Design review of a nanobody against a Mesorhizobium DUF982 protein

The target was a DUF982 domain-containing protein from Mesorhizobium.

Target sequence: MDQLHFFSPVRISRGQGHPAEEIDSVAEAMMFLRKWPTGRRGPVYQCALNCCSAALSGQMSAEEARKAFTGFARITRLLDDDMALPVGGEGKASVHALRR

Starting nanobody, numbered sequentially: EVQLVESGGGLVQPGGSLRLSCAASGFTSGRKAMYWVRQAPGKGLEWVSEISSRGDYIKYPQSVRGRFTISRDNAKNTLYLQMNSLRPEDTAVYYCAKIPGGGFLYEDLEDKFVRGQGTLVTVSS

Backbone model:
Amino acid sequence: MDQLHFFSPVRISRGQGHPAEEIDSVAEAMMFLRKWPTGRRGPVYQCALNCCSAALSGQMSAEEARKAFTGFARITRLLDDDMALPVGGEGKASVHALRR
Amino acid sequence: EVQLVESGGGLVQPGGSLRLSCAASGFTSGRKAMYWVRQAPGKGLEWVSEISSRGDYIKYPQSVRGRFTISRDNAKNTLYLQMNSLRPEDTAVYYCAKIPGGGFLYEDLEDKFVRGQGTLVTVSS
């Protein structure tokens, strides 16, 4: 099965005290979306699902699907934007911590 | 078939150091974030380190920050954990692990990680 790898993975997390997960392909994004809670499947979820499905059928690029999945992750507060910075930058593990 | 084999555990005094290794096979580890998790006697799994697929993003919980260092050698398909300033509460079986893609962050850690058999670290006076 063609996974349609992303140029760079989408990093998602549930919070500072939890590990993050990398979503590296359209196939992985679809697997994530299929496990997303049914009661939280609003319009931005449907857009991501439709874009990922279109990419798997060759109607959309992997990068366009990545953009839609990233939008879903941002709206549902899954992006790693209040987490530690990338390696080589400063990160916070908690509201009181400075980088170690 | 996916296999993860941990090694490097042993008995060490408080304040000591150990370096754990994880040999991975059956998948390309360089395309996956990798993790170290541990299980103390009678307790559930605890995540203790994470490194991104490219090695450019690293994360630790507060309990080990500043003492543990994760690294990877993607050419050798190998993951490492350098543990310094070890404490008795670090006593546990340590596992290297991956998450099969697709959003296991919602589930208990026991159900999320594909992991090996583990290597025992005992920190005792």

All structures and binding effects described here were computed, not measured.

Trial 1 changed S to H at position 52, S to N at 53 and R to V at 54, and scored below the starting design. In CDR2, S53 had hydrogen-bonded to target E22, and R54 to the backbone of target F7. Losing those bonds may have mattered, but the variant could not be placed reliably.

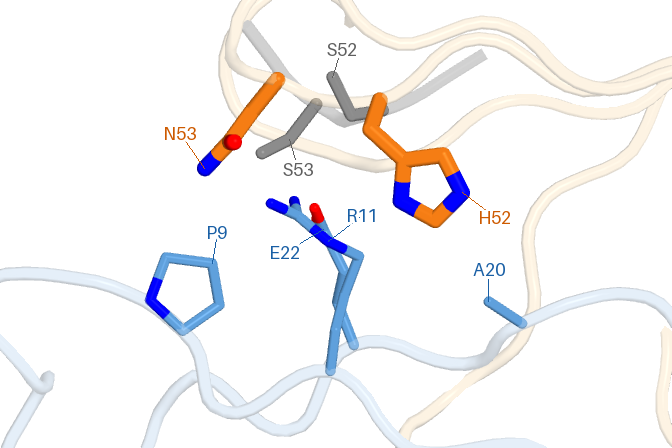
S to H at 52 and S to N at 53 near target P9, R11 and E22, with old side chains gray, new ones orange and target residues blue. Dashes in these pictures mark polar contacts in a single prediction; the text follows the consensus of the predictions, so the two can differ.

Trial 2, D to R at position 56, was predicted to impair binding. The aspartate had only grazed target V87, and the charge reversal gave no dependable model, so the contacts left the loss unexplained.

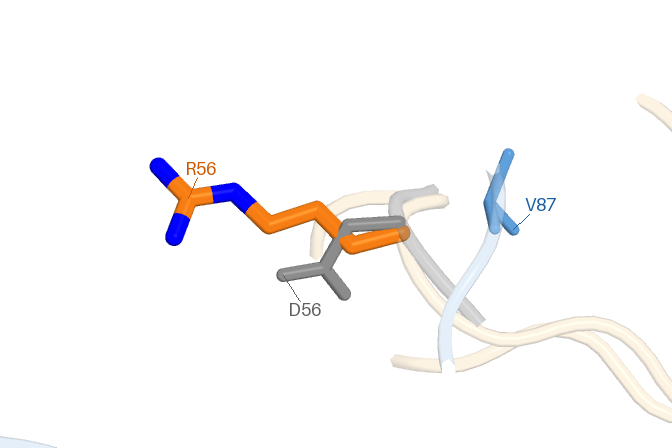
D to R at 56 near target V87, with the variant laid onto the earlier pose.

Trial 3 paired A to N at position 33 with K to S at 59 and scored below the starting design. A33 had rested against target E22, and K59 had hydrogen-bonded to the backbone of target H18. Serine may have been too short for that bond, though the new pose was uncertain.

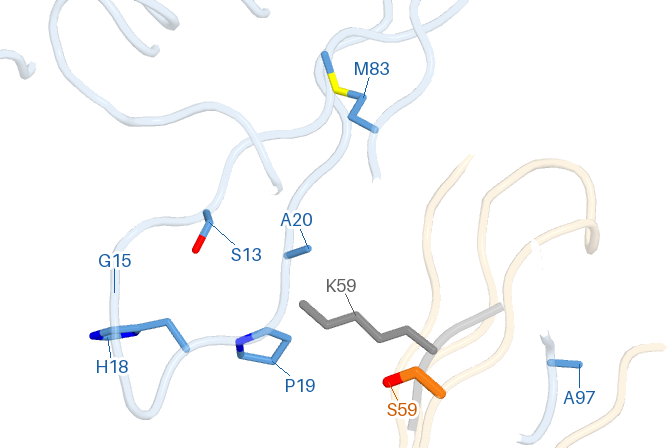
K to S at 59 near target G15, H18, P19 and A20.

Trial 4, G to P at position 101 in CDR3, was predicted to improve binding and became the running best. Glycine had barely reached the target, whereas proline packed against the target's helical E28 and M31 and made a backbone hydrogen bond to its K35. The ring probably added nonpolar contact and stiffened the loop. Nearby, binder I99 and F104 gained contacts while L105 and Y106 lost some.

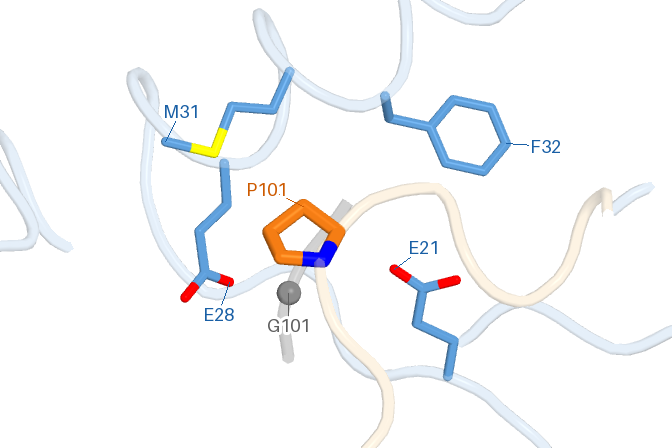
G to P at 101 near target E21, E28, M31 and F32.

Trial 5 combined E to F at position 50 with Y to S at 106 and scored above the running best, so both were kept. Position 50 traded a salt bridge with target R11 and a hydrogen bond to target A20 for aromatic packing against A20 and E21. Position 106 lost its backbone bond to target R14. The new packing may have outweighed these losses, but the pose shifted and neither edit was tested alone.

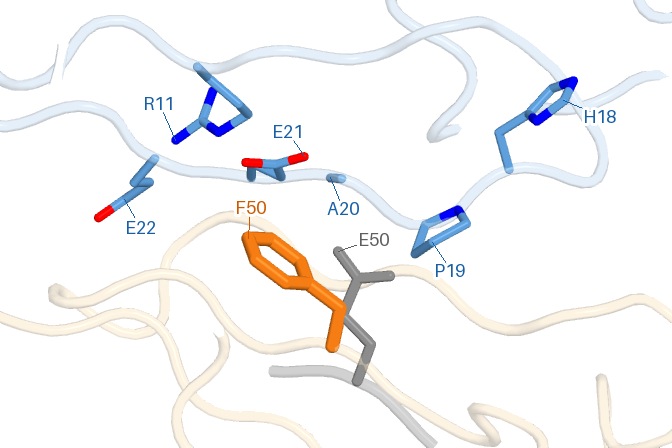
E to F at 50 near target R11, A20 and E21.

Trial 6, F to R at position 104, was predicted to impair binding severely. Phenylalanine had lain against target P19 and E21. In a shifted pose, arginine made a backbone bond to E21 but brought its positive charge close to target K35. Lost aromatic packing and charge repulsion were the likely costs.

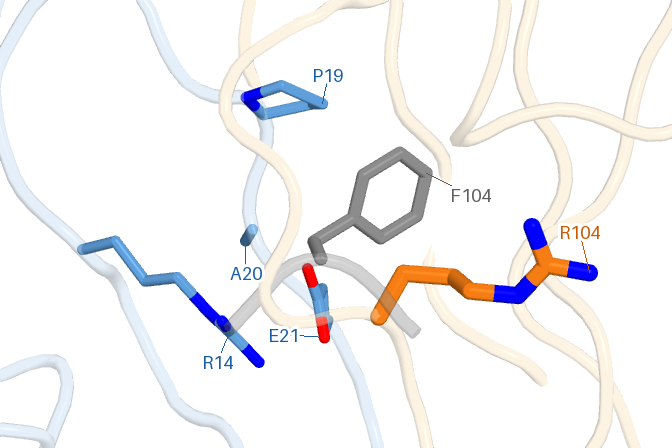
F to R at 104 near target R14, P19 and E21.

Trial 7 changed S to R at position 52, Y to W at 57 and G to D at 102, and scored far below the running best. S52 had brushed target E22, Y57 had contacted target R11, D82 and M83, and the G102 backbone had bonded to target E21. The larger replacements may have crowded the interface, but no trustworthy pose emerged.

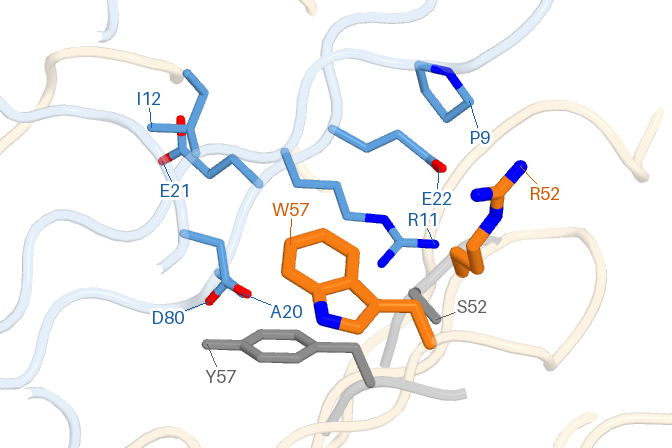
Y to W at 57 and S to R at 52 near target R11, E22 and D80.

Trial 8, with Y to V at position 35, K to S at 59 and L to V at 105, was predicted to impair binding greatly. The binder moved, losing the hydrogen bonds from Y35 and K59 to the target backbone and the K59 salt bridge with target D82. V105 no longer reached target F32, K35 and W36. All three side chains became shorter, and any could have contributed.

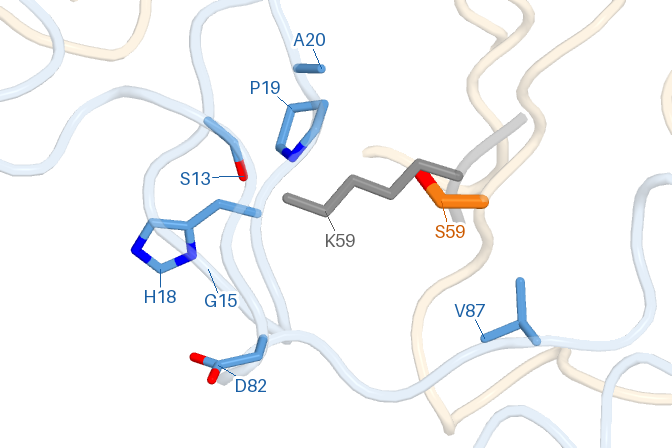
K to S at 59 near target G15, H18 and D82.

Trial 9 changed P to G at position 100 and D to N at 108, scored above the running best and replaced it. Neither new residue contacted the target steadily, so the effect was probably indirect, perhaps through glycine letting CDR3 settle differently. As the pose shifted, binder Y35 met target P19, I99 met target E21, and the G102 backbone bonded to target K35. Binder P101 left target E28 and M31.

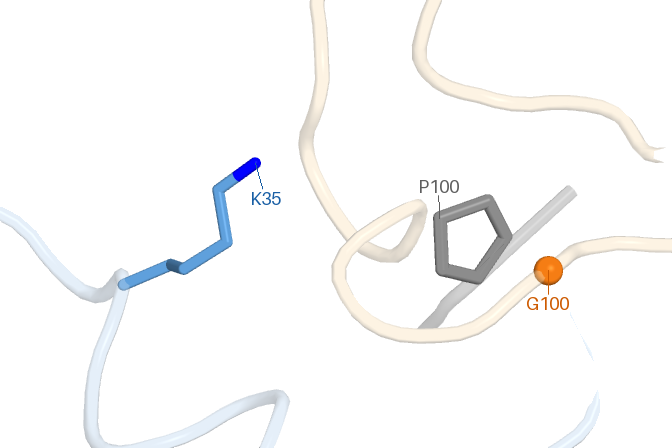
P to G at 100 near target K35.

Trial 10 brought T to D at position 28, M to L at 34 and K to Q at 59, and was predicted to improve binding. All three were carried forward. Glutamine kept the hydrogen bond to the backbone of target H18, exchanged one to G15 for one to A20, and lay against P19. Its amide can both donate and accept hydrogen bonds, which plausibly suited this target loop. Binder positions 28 and 34 made no lasting contact, though the trial did not isolate Q59.

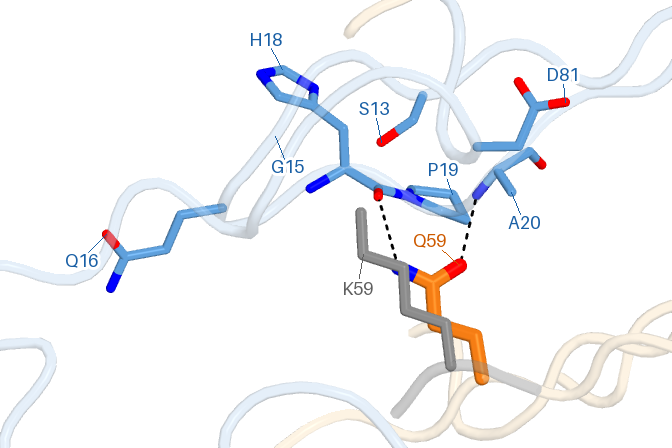
K to Q at 59 near target G15, H18, P19 and A20.

Trial 11, Y to I at position 57 with K to G at 112, scored far below the running best. Isoleucine still touched target R11 but lost tyrosine's packing and hydrogen bond with target D80. Glycine removed the salt bridge to target E21. Either polar contact may have helped anchor the binder, which shifted without them.

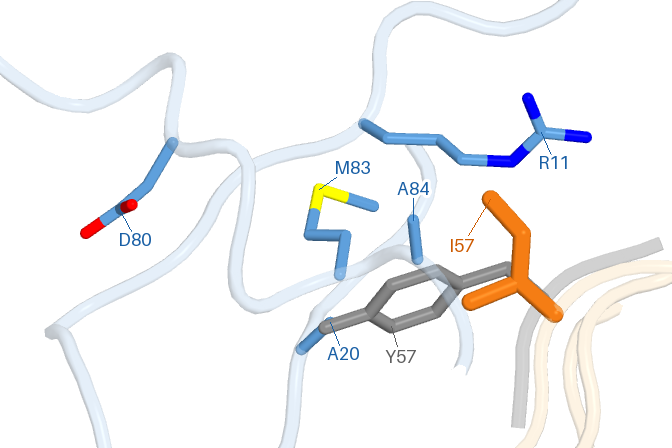
Y to I at 57 near target R11 and D80.

Trial 12 changed Y to E at position 35 and F to Y at 50, and was predicted to impair binding sharply. In an altered pose, E35 formed a salt bridge with target R14, replacing tyrosine's contacts with target P19 and A20. Y50 lay against P19 and A20 but no longer against target R11. The new charge pair apparently could not make up for the rearrangement.

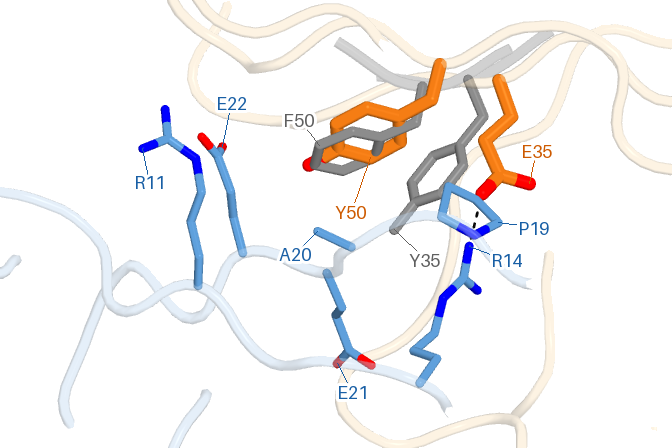
F to Y at 50 and Y to E at 35 near target R11, R14, P19 and A20.

Trial 13, D to T at position 28 with G to I at 100, scored below the running best. T28 made no stable contact, and I100 only skimmed target E21, M31 and K35. The pose moved, returning binder P101 to target E28 and M31 but breaking the G102 bond to target K35. This fitted a preference for flexibility at 100, although the reversion at 28 could have contributed.

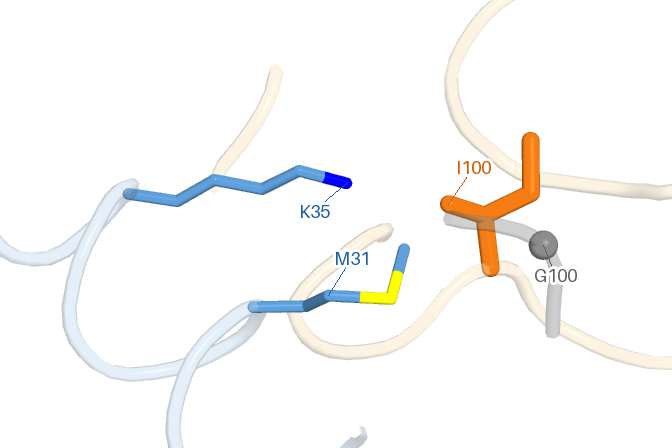
G to I at 100 near target M31 and K35, with the old binder laid onto the new pose.

Trial 14 joined F to E at position 50 with L to F at 105 and scored far below the running best. Glutamate regained its bond to target A20 but sat near the similarly charged target D80. F105 still packed against target F32, K35 and W36, yet lacked leucine's backbone bonds to target R14 and E21. Binder Q59 also lost its hold as the pose changed. Repulsion, added bulk or both may have been responsible.

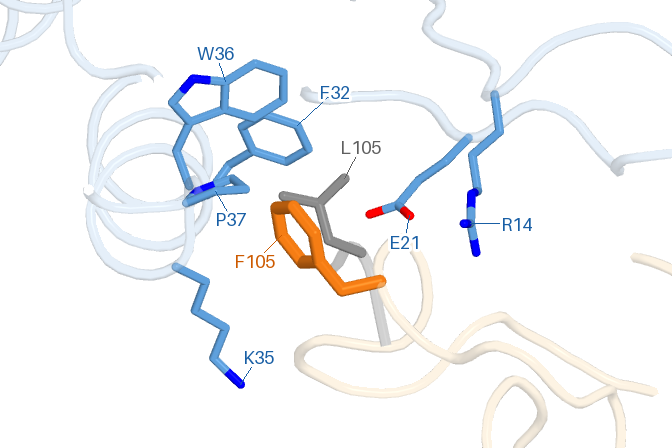
L to F at 105 near target R14, E21, F32, K35 and W36.

Trial 15, L to I at position 105, left predicted binding about the same, and leucine stayed. Isoleucine reproduced the backbone bonds to target R14 and E21 and the packing against R14, F32, K35 and W36, suggesting that either aliphatic shape fitted.

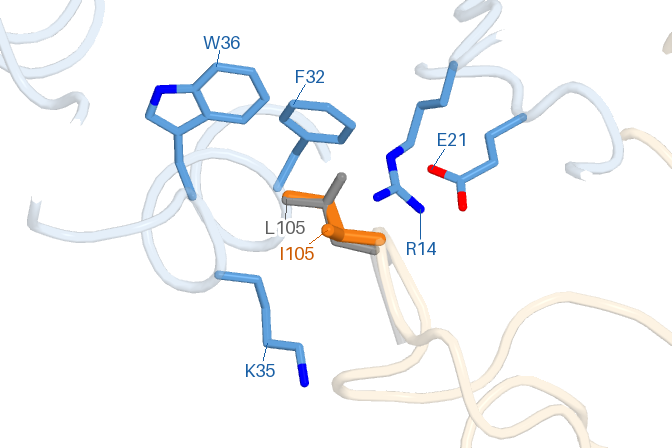
L to I at 105 near target R14, E21, F32, K35 and W36.

Trial 16 changed A to N at position 33, S to N at 52 and S to H at 53, and was predicted to impair binding severely. Both asparagines hydrogen-bonded to target E22, but histidine lost the bonds that S53 had made to it. Binder R31, F50 and R54 also lost packing, suggesting that larger residues around E22 disturbed their neighbours.

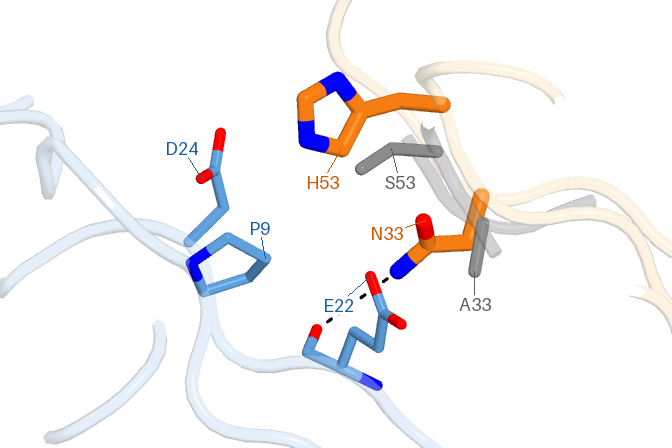
S to H at 53 and A to N at 33 near target P9, E22 and D24.

Trial 17, R to Y at position 31 with F to N at 104, scored far below the running best. Tyrosine replaced neither arginine's salt bridge with target D24 nor its hydrogen bonds to target H5 and F6. In the shifted pose, N104 bonded to target E21 and still touched I23 and F32, but no longer E28 or M31. Either loss could have been costly.

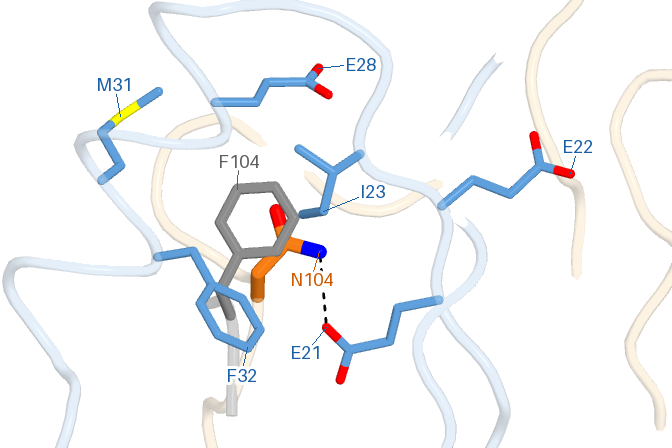
F to N at 104 near target E21, I23, E28, M31 and F32.

Trial 18, L to M at position 34, scored about level with the running best, and leucine was retained. Neither residue engaged the target steadily, suggesting that the gain in trial 10 had come from position 59, position 28 or both.

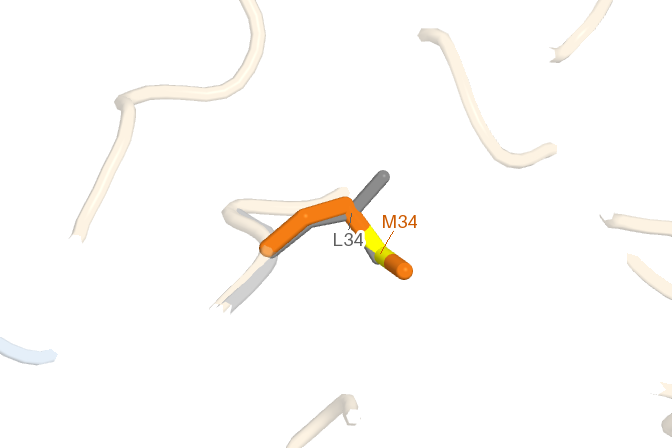
L to M at 34, with no target residue close enough to be drawn.

The best design overall came from trial 10 and scored far above the start, with a confidently predicted interface. Its new residues were D28, L34, F50, Q59, G100, P101, S106 and N108.

Final sequence: EVQLVESGGGLVQPGGSLRLSCAASGFDSGRKALYWVRQAPGKGLEWVSFISSRGDYIQYPQSVRGRFTISRDNAKNTLYLQMNSLRPEDTAVYYCAKIGPGGFLSENLEDKFVRGQGTLVTVSS

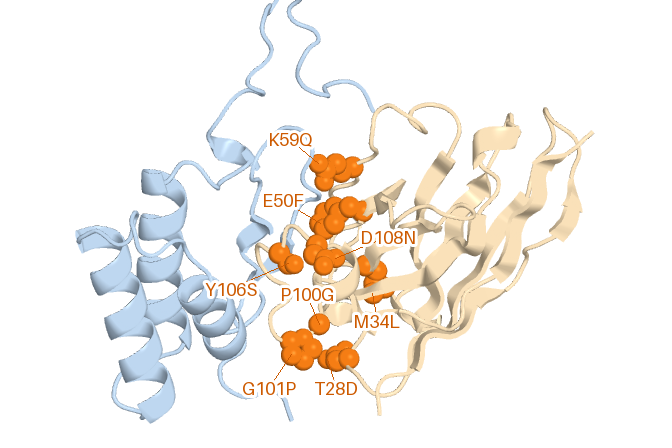
The final complex, with the target pale blue, the binder pale orange and side chains that differ from the start as orange spheres.

The predictions favored a hydrophobic CDR3 against the target's helical face, with phenylalanine at 104 by target I23, M31 and F32, and leucine or isoleucine at 105 by target F32, K35 and W36. Proline at 101 helped on its own, and glycine seemed to suit 100. Along target H18 to A20, they favored aromatic Y35 and F50 with an amide at 59, and around target E22, small residues at 33, 52 and 53. Polar anchors completed the interface: binder R31 to target D24, Y57 to target D80, and K112 to target E21.

The predictions disfavored arginine at 56 or 104, each tested alone. Combined edits also argued, less specifically, against glutamate at 35 or 50, bulk around target E22, short side chains at 35, 59 and 105, and removal of the polar anchors.